Substitutions in an antibody Fv modelled against a DUF961 domain-containing protein

The starting design is an antibody Fv whose heavy chain (HC) and light chain (LC) both meet the target, a DUF961 domain-containing protein. All structures and binding effects described here are computed, and experiments would be needed to confirm them.

Target sequence: MYKVVAIKNYEFTRDIIVESQNSKQQYTAFDDSDLIGNDQFSFVKEQEIYDCKLGILGEANPSGETFDVLSKEKVGKMNLLKVSNSDGDNFYLPATADIKIGSQIKLNVKRYDLLSVNNIINDRTL

Starting design: VH: QVQLQQSGPELVRPGVSVKISCKGSGYTFTDAEMHWVKQSHAESLEWIGVIDPEDGTTNYNQKFKDKATMTVDISSSTAYLELARLTSEDSAIYYCARDLSGLFFLDYWGQGTLVTVSS VL: DIVMTQTPKFLLVSAGDKVTITCKASQSVSGYLTWYQQKPGQSPKLLIYYVFLRYTGVPDRFTGSGYGTDFTFTISTVQAEDLAVYFCQQANKDTLTFGGGTKVEIK

Here is the predicted structure of the unmutated complex.
Amino acid sequence: MYKVVAIKNYEFTRDIIVESQNSKQQYTAFDDSDLIGNDQFSFVKEQEIYDCKLGILGEANPSGETFDVLSKEKVGKMNLLKVSNSDGDNFYLPATADIKIGSQIKLNVKRYDLLSVNNIINDRTL
Amino acid sequence: QVQLQQSGPELVRPGVSVKISCKGSGYTFTDAEMHWVKQSHAESLEWIGVIDPEDGTTNYNQKFKDKATMTVDISSSTAYLELARLTSEDSAIYYCARDLSGLFFLDYWGQGTLVTVSS
Amino acid sequence: DIVMTQTPKFLLVSAGDKVTITCKASQSVSGYLTWYQQKPGQSPKLLIYYVFLRYTGVPDRFTGSGYGTDFTFTISTVQAEDLAVYFCQQANKDTLTFGGGTKVEIK
Repeated sequence: MYKVVAIKNYEFTRDIIVESQNSKQQYTAFDDSDLIGNDQFSFVKEQEIYDCKLGILGEANPSGETFDVLSKEKVGKMNLLKVSNSDGDNFYLPATADIKIGSQIKLNVKRYDLLSVNNIINDRTL
Repeated sequence: QVQLQQSGPELVRPGVSVKISCKGSGYTFTDAEMHWVKQSHAESLEWIGVIDPEDGTTNYNQKFKDKATMTVDISSSTAYLELARLTSEDSAIYYCARDLSGLFFLDYWGQGTLVTVSS
Repeated sequence: DIVMTQTPKFLLVSAGDKVTITCKASQSVSGYLTWYQQKPGQSPKLLIYYVFLRYTGVPDRFTGSGYGTDFTFTISTVQAEDLAVYFCQQANKDTLTFGGGTKVEIK
């Protein structure tokens, strides 16, 4: 569960700053749902709490942040890896055949992506 | 060892149809979507469409909607591409390619099927 | 439809050179940007997905970067075995679109 702390609008996208209600850590979630013309996240408001799924856009790096691989999870038609950071917050990466549950991935995080809010999915290609 | 094995080359006359097969092995066939890609020449890749083997749903590139039909046979782990009313414009290499994540990156490709349409 | 403009179309380089290939999208593609290598007589092979991630077994001389509409693929020190055509690929809600390809030849 994440509290929306702030919304910064751009012309076709927005940054949504969310606070994990578990860890109290904040993340800037990129919302491009308006760019693809579906506006599926337009209901999201500041100071409200939502069930959010966040993707990681990141580069593999031995000196990066450590994420524990928890499970595989299907979100819509996406096959994803559920991973957790050191604060116990969950994130998602694309599934690959070679990654084992219980292993670790080290990433230089470039961006967090807003994948779903209250089970409404940013399904921009299907 | 994921493998996509396609059917052999086709030499056909204009106006007929051809059906290309792609057998998937080394993975659970219904766990990944199957895409088809046309290569007319070395620097020309065109996406034809995608089929989800689990429920049979399809999405076609609008350019190919009247040309191509994608189907699957789950029992044989085989995807098919049928190309109708062939013309010389349809001469190309046709690839099947797997999309495991559903995020449209194609991690394994078949060897390609050459279709030659000659008068 | 999103138009992918891939440049340059051709590179003639020496072994050890840095290769840089650019793809520009007509609209933002977020994180669905992919790079493929196709060696002569072979099928395309996945190199880079999700803008930055190297696929299993891809050497670290291959890197991807970019954001929004501007994406770059780099070979830090090109080797003779890197002779190939390179394609970018994006996905939007309805279609996959490939760039026009970049042929890389080694002197």

Numbering is sequential along each chain, and residues without an HC or LC label belong to the target. HC Asp52, Glu54 and Asp55 in CDR-H2 form salt bridges with Lys74 and Lys77. CDR-H3 hydrogen-bonds to Asn79 and lies against Met78 and Pro94. CDR-L2 covers the strand containing Leu57, while CDR-L1 and CDR-L3 meet the loop containing Arg124. Each step is compared with the parent sequence, the best design up to that point.

Step 1. HC Thr57Pro/HC Asn59His/LC Tyr49Phe ranks lower, and the parent sequence is kept. In the parent, HC Thr57 hydrogen-bonds to Lys77, HC Asn59 grazes Leu126, and framework LC Tyr49 rests on Thr96. Proline lacks the threonine hydroxyl and constrains the backbone, which may disturb CDR-H2. The variant cannot be placed reliably, however, so the cause is uncertain.

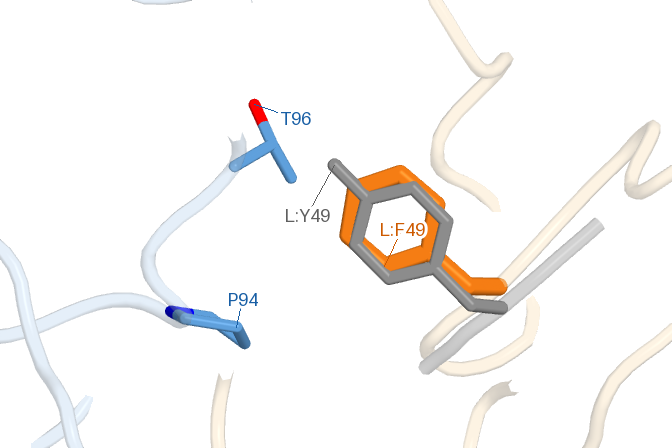
LC Tyr49Phe near target Pro94 and Thr96, with the old side chain in gray, the new one in orange and target residues in blue. In every panel, a dashed line is a polar contact in that particular model; only those that persist from model to model count as bonds in the text.

Step 2. HC Phe105Gln/LC Leu53Tyr/LC Thr56Lys is computed to be unfavorable and is dropped. HC Phe105 in CDR-H3 originally packs against Pro94, whereas both CDR-L2 positions contact the target only marginally. Losing an aromatic ring against proline is a plausible cost, but there is no dependable model of the new complex.

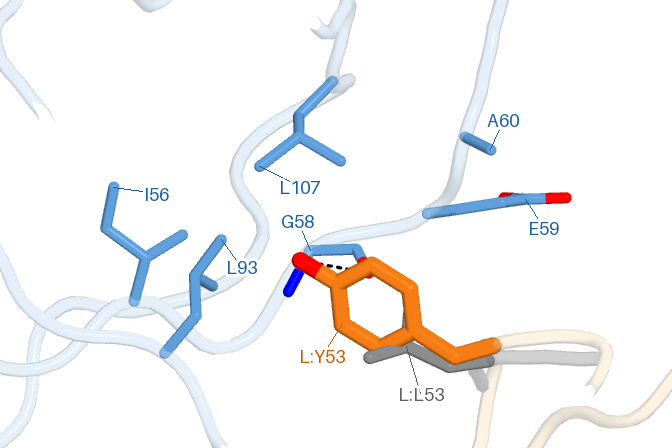
LC Leu53Tyr with target Gly58, Glu59, Ala60 and Leu107.

Step 3. HC Phe105Asn/LC Gly31Trp/LC Tyr32Asp is predicted to bind much more weakly and is rejected. The variant, whose position on the target is unresolved, removes the rings that lie on Pro94 (HC Phe105) and on Arg124 and Thr125 (LC Tyr32). It also puts a bulky indole where LC Gly31 sits close to Leu57 and Arg111. Any of these changes could contribute.

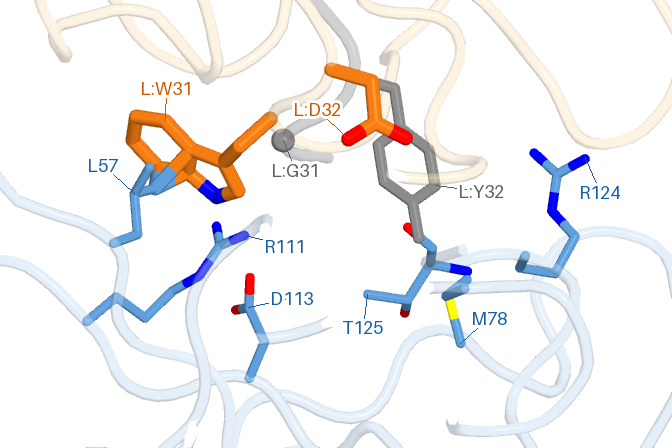
LC Gly31Trp/LC Tyr32Asp with target Leu57, Arg111, Arg124 and Thr125.

Step 4. LC Lys93Arg ranks about level with the parent sequence, which is retained. The CDR-L3 lysine packs against Arg124 and shares a backbone hydrogen bond with it. Arginine instead contacts Ile36 and hydrogen-bonds to its backbone and to Asn38, while LC Ser30 loses its bond to Arg124. The exchange appears to be even.

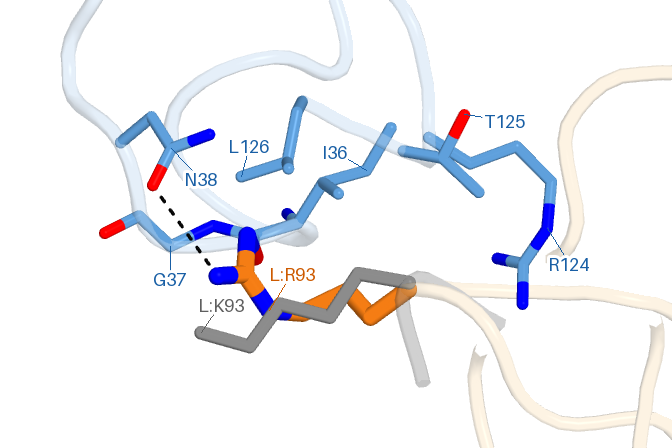
LC Lys93Arg with target Ile36, Asn38 and Arg124.

Step 5. With HC Asp31Ser/HC Glu33Ser/HC Asp55Arg, the modelled interaction gets far weaker, and the set is discarded. In the parent, the HC Asp31 backbone bonds to Asn79, HC Glu33 lies at the edge of Lys77, and HC Asp55 forms a salt bridge with that lysine. No trustworthy pose emerges, but removing these acids and adding a positive charge probably suits this basic patch poorly.

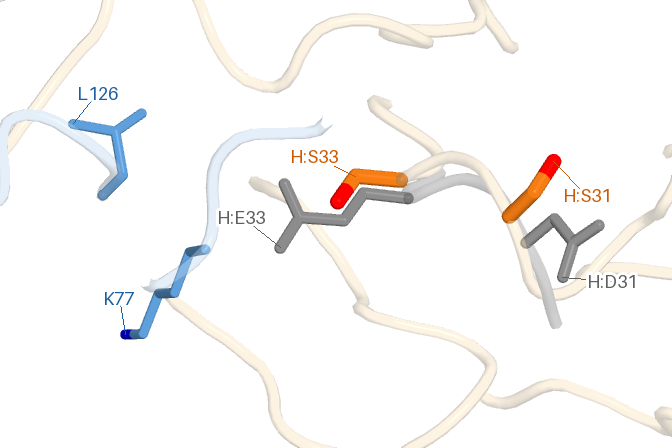
HC Asp31Ser/HC Glu33Ser with target Lys77 and Leu126.

Step 6. LC Asn92Arg ranks higher and becomes the parent sequence. The CDR-L3 asparagine only brushes Arg124. Arginine forms a salt bridge with Asp32, packs against helical Ile36 and makes a backbone hydrogen bond to Arg124. Nearby, LC Ser30 switches its hydrogen bond from Arg124 to Arg111, and LC Tyr67 leaves Arg111. The longer side chain may help by reaching surface that asparagine leaves uncovered.

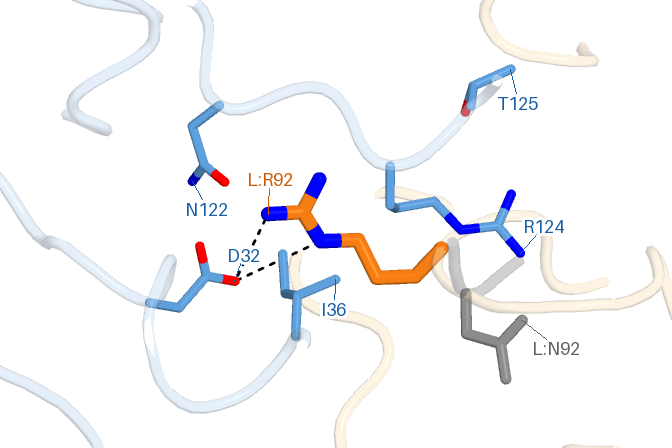
LC Asn92Arg with target Asp32, Ile36 and Arg124.

Step 7. HC Glu33Gln/HC Thr58Asn/LC Tyr50Trp is superior by the score, and all three substitutions are carried forward. LC Trp50 in CDR-L2 preserves the tyrosine's packing on Leu57 and Pro94 and adds a hydrogen bond to the Ile56 backbone. HC Gln33 and HC Val50 now lie against Leu126, which HC Asn58 barely reaches. LC Tyr32 also gains a bond to Asp123, and LC Lys93 one to the Ile36 backbone. The larger ring and the neutral amide may both suit these nonpolar surfaces, but their effects are not separated.

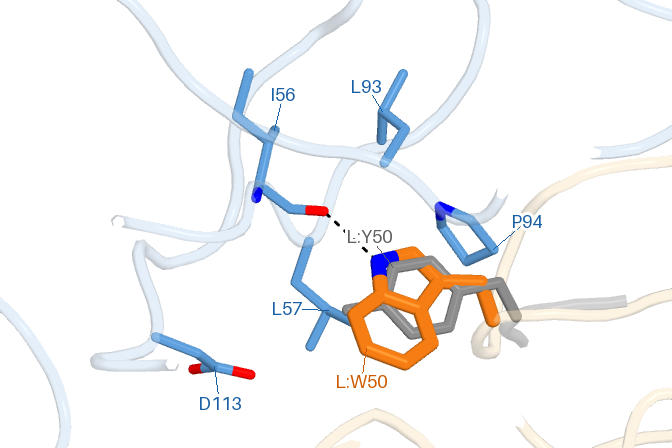
LC Tyr50Trp with target Ile56, Leu57 and Pro94.

Step 8. LC Ser28Thr leaves the ranking essentially unchanged and is not adopted. Threonine turns a glancing CDR-L1 contact into packing against Leu35, and LC Thr56 gains a hydrogen bond to Asp98. Lost bonds from LC Tyr32, Tyr49 and Lys93 may offset these gains.

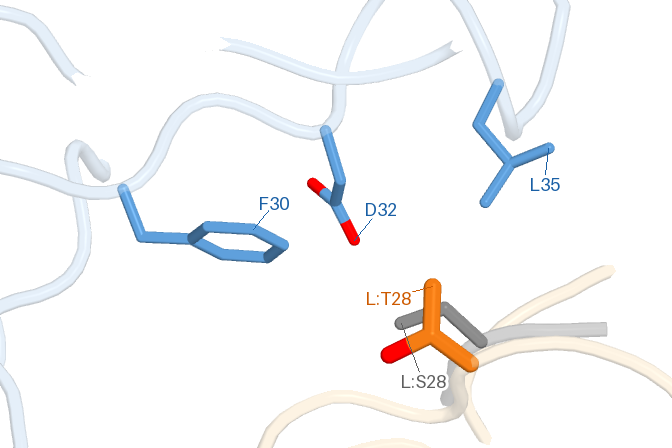
LC Ser28Thr with target Phe30, Asp32 and Leu35.

Step 9. HC Gln33Ser/LC Tyr32Glu/LC Tyr49Ser is markedly inferior by the score, so the parent sequence stands. Neither serine keeps a stable contact, which removes the packing of HC Gln33 on Leu126 and the hydrogen bonds of LC Tyr49 to Thr96 and Asp98. LC Glu32 forms a salt bridge with Arg124, but gives up the tyrosine's bond to Asp123 and approaches the like charge of target Asp32. LC Trp50 also loses its bond to Ile56. Repulsion and reduced coverage probably outweigh the new ion pair.

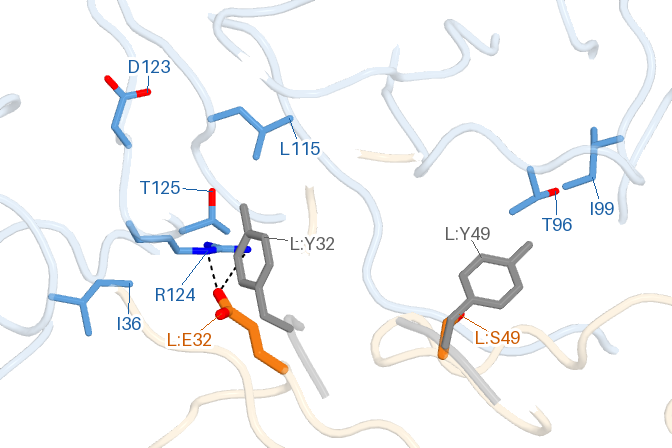
LC Tyr32Glu/LC Tyr49Ser with target Thr96, Asp123 and Arg124.

Step 10. HC Asn59Pro is computed to be roughly neutral and is not taken up. Either residue merely skirts Leu126, whose packing partner shifts from HC Val50 to HC Trp47, and LC Tyr32 loses its bond to Asp123. This peripheral CDR-H2 position seems to tolerate proline without benefit.

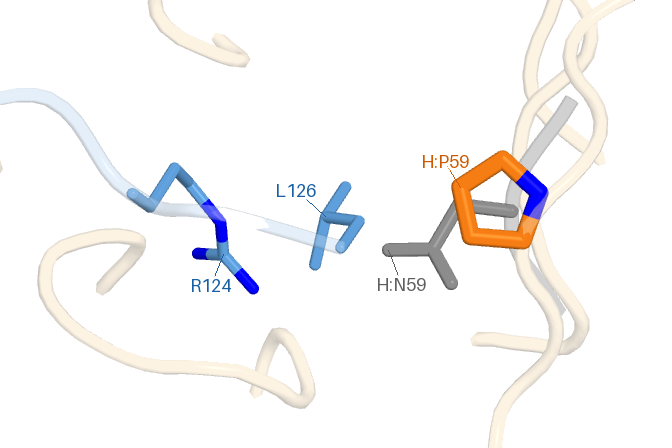
HC Asn59Pro with target Arg124 and Leu126.

Step 11. For HC Thr57Ile/LC Gly31Leu/LC Phe52Tyr the modelled interaction gets weaker, and the parent sequence is kept. HC Ile57 trades a hydrogen bond to Lys77 for packing on Leu126, and LC Leu31 settles against Arg111. LC Tyr52 retains Leu57 and Lys110 but loses the phenylalanine's contact with Gly58 and Glu59. Hydrogen bonds from LC Tyr32 and Tyr49 also disappear. These losses may outweigh the gains, which include a salt bridge between HC Asp31 and Lys72.

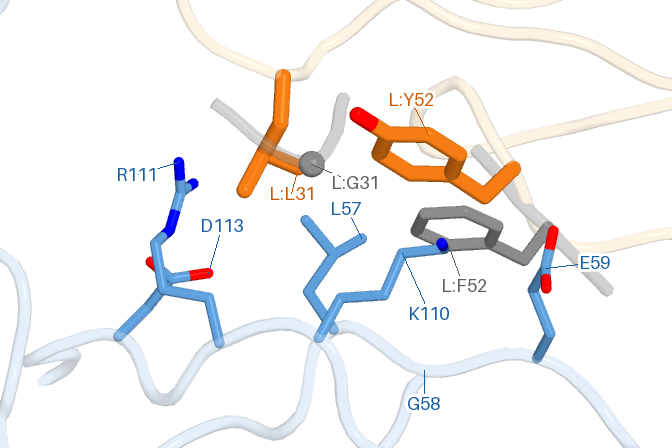
LC Gly31Leu/LC Phe52Tyr with target Leu57, Gly58, Glu59, Lys110 and Arg111.

Step 12. LC Arg92Leu is predicted to bind more tightly and enters the parent sequence. Arginine at this stage forms salt bridges with Asp32 and Asp123, whereas leucine only lightly touches Leu35, Ile36 and Arg124, so the local contacts do not explain the gain. Elsewhere, HC Asp31 bonds to Asn79, HC Gln33 bonds to the Lys77 backbone and HC Asp52 pairs with Lys74, while HC Thr57, LC Tyr32 and LC Tyr49 lose hydrogen bonds. Both arginine and leucine offer more aliphatic surface than asparagine, and leucine may supply it without the cost of burying a charge.

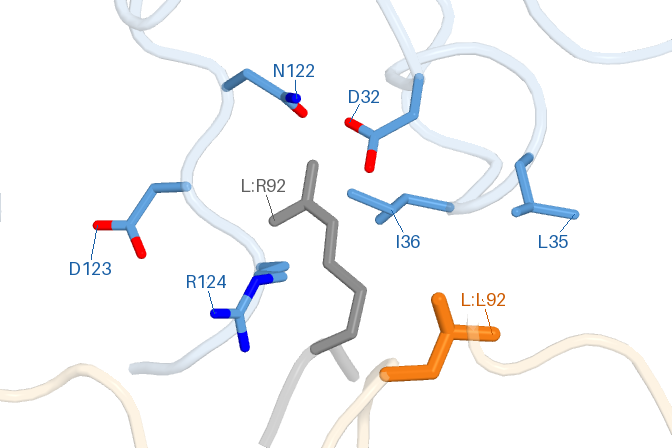
LC Arg92Leu with target Asp32, Leu35, Ile36, Asp123 and Arg124.

Step 13. LC Ala91Gly ranks lower and is set aside. Both residues make a backbone hydrogen bond from CDR-L3 to Arg124, and LC Leu92 gains one in the variant. The contacts therefore give no clear reason for the decline.

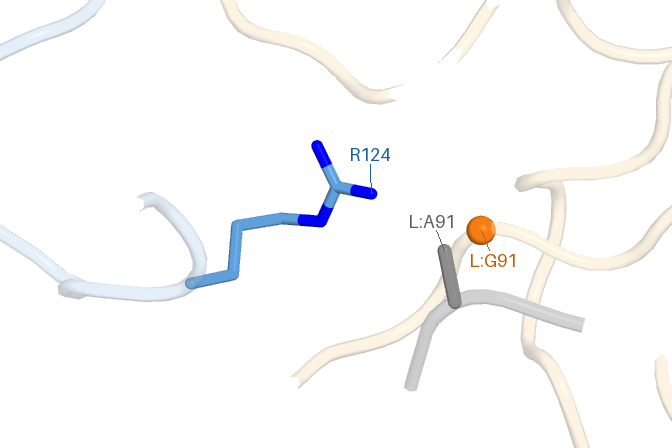
LC Ala91Gly with target Arg124.

Step 14. LC Val29Ile/LC Ser30Ile/LC Ala91Gly is computed to be favorable, and the whole set is adopted. LC Ile30 replaces the serine's hydrogen bond to Asp32 with packing against Phe30, Asp32 and Leu35. LC position 29 has no persistent target contact before or after, and LC Gly91 keeps the backbone bond to Arg124. Because the glycine alone is unfavorable, the gain probably involves the CDR-L1 isoleucines. LC Ile30 on this largely nonpolar patch is the likelier contributor, although it is not tested alone.

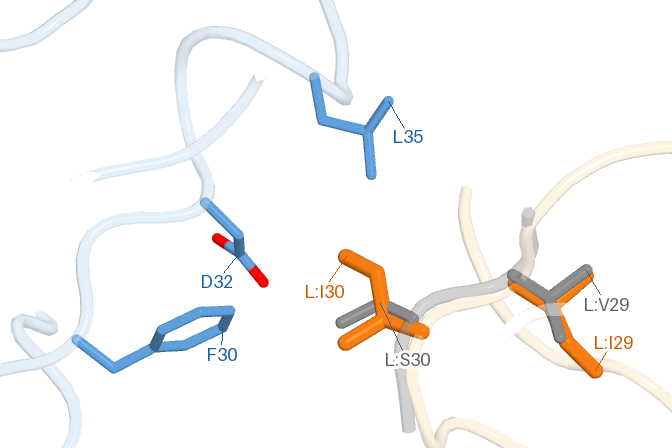
LC Val29Ile/LC Ser30Ile with target Phe30, Asp32 and Leu35.

The design from step 14 is the best overall. It ranks far higher than the starting design, and its interface is predicted with confidence. It carries HC Glu33Gln/Thr58Asn and LC Val29Ile/Ser30Ile/Tyr50Trp/Ala91Gly/Asn92Leu.

Final design: VH: QVQLQQSGPELVRPGVSVKISCKGSGYTFTDAQMHWVKQSHAESLEWIGVIDPEDGTNNYNQKFKDKATMTVDISSSTAYLELARLTSEDSAIYYCARDLSGLFFLDYWGQGTLVTVSS VL: DIVMTQTPKFLLVSAGDKVTITCKASQSIIGYLTWYQQKPGQSPKLLIYWVFLRYTGVPDRFTGSGYGTDFTFTISTVQAEDLAVYFCQQGLKDTLTFGGGTKVEIK

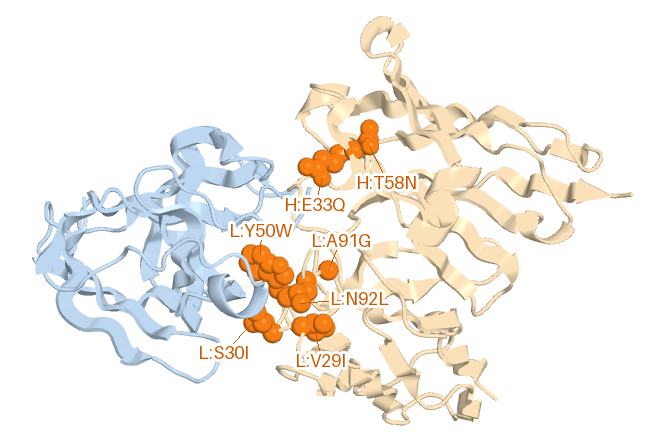
The whole final complex, with the target in pale blue, the binder in pale orange and side chains that differ from the start as orange spheres.

For this target, the predictions favor acidic side chains at HC 52, 54 and 55 facing Lys74 and Lys77, with backbone hydrogen bonds from CDR-H3 to Asn79 and from CDR-L3 to Arg124. The highest-ranked design covers Met78, Pro94 and Leu57 with large nonpolar or aromatic residues (HC Leu103 and Phe105, LC Trp50 and Phe52), and keeps LC Tyr32 on Arg124 and HC Gln33 on Leu126. Aliphatic side chains at LC 30 and 92 are favored near Phe30, Leu35 and Ile36, even at the expense of polar bonds. Changes to avoid, although each is seen only in combination with others, are a positive charge at HC 55, an acid at LC 32, polar replacements for HC Phe105, and serine at HC 33 or LC 49.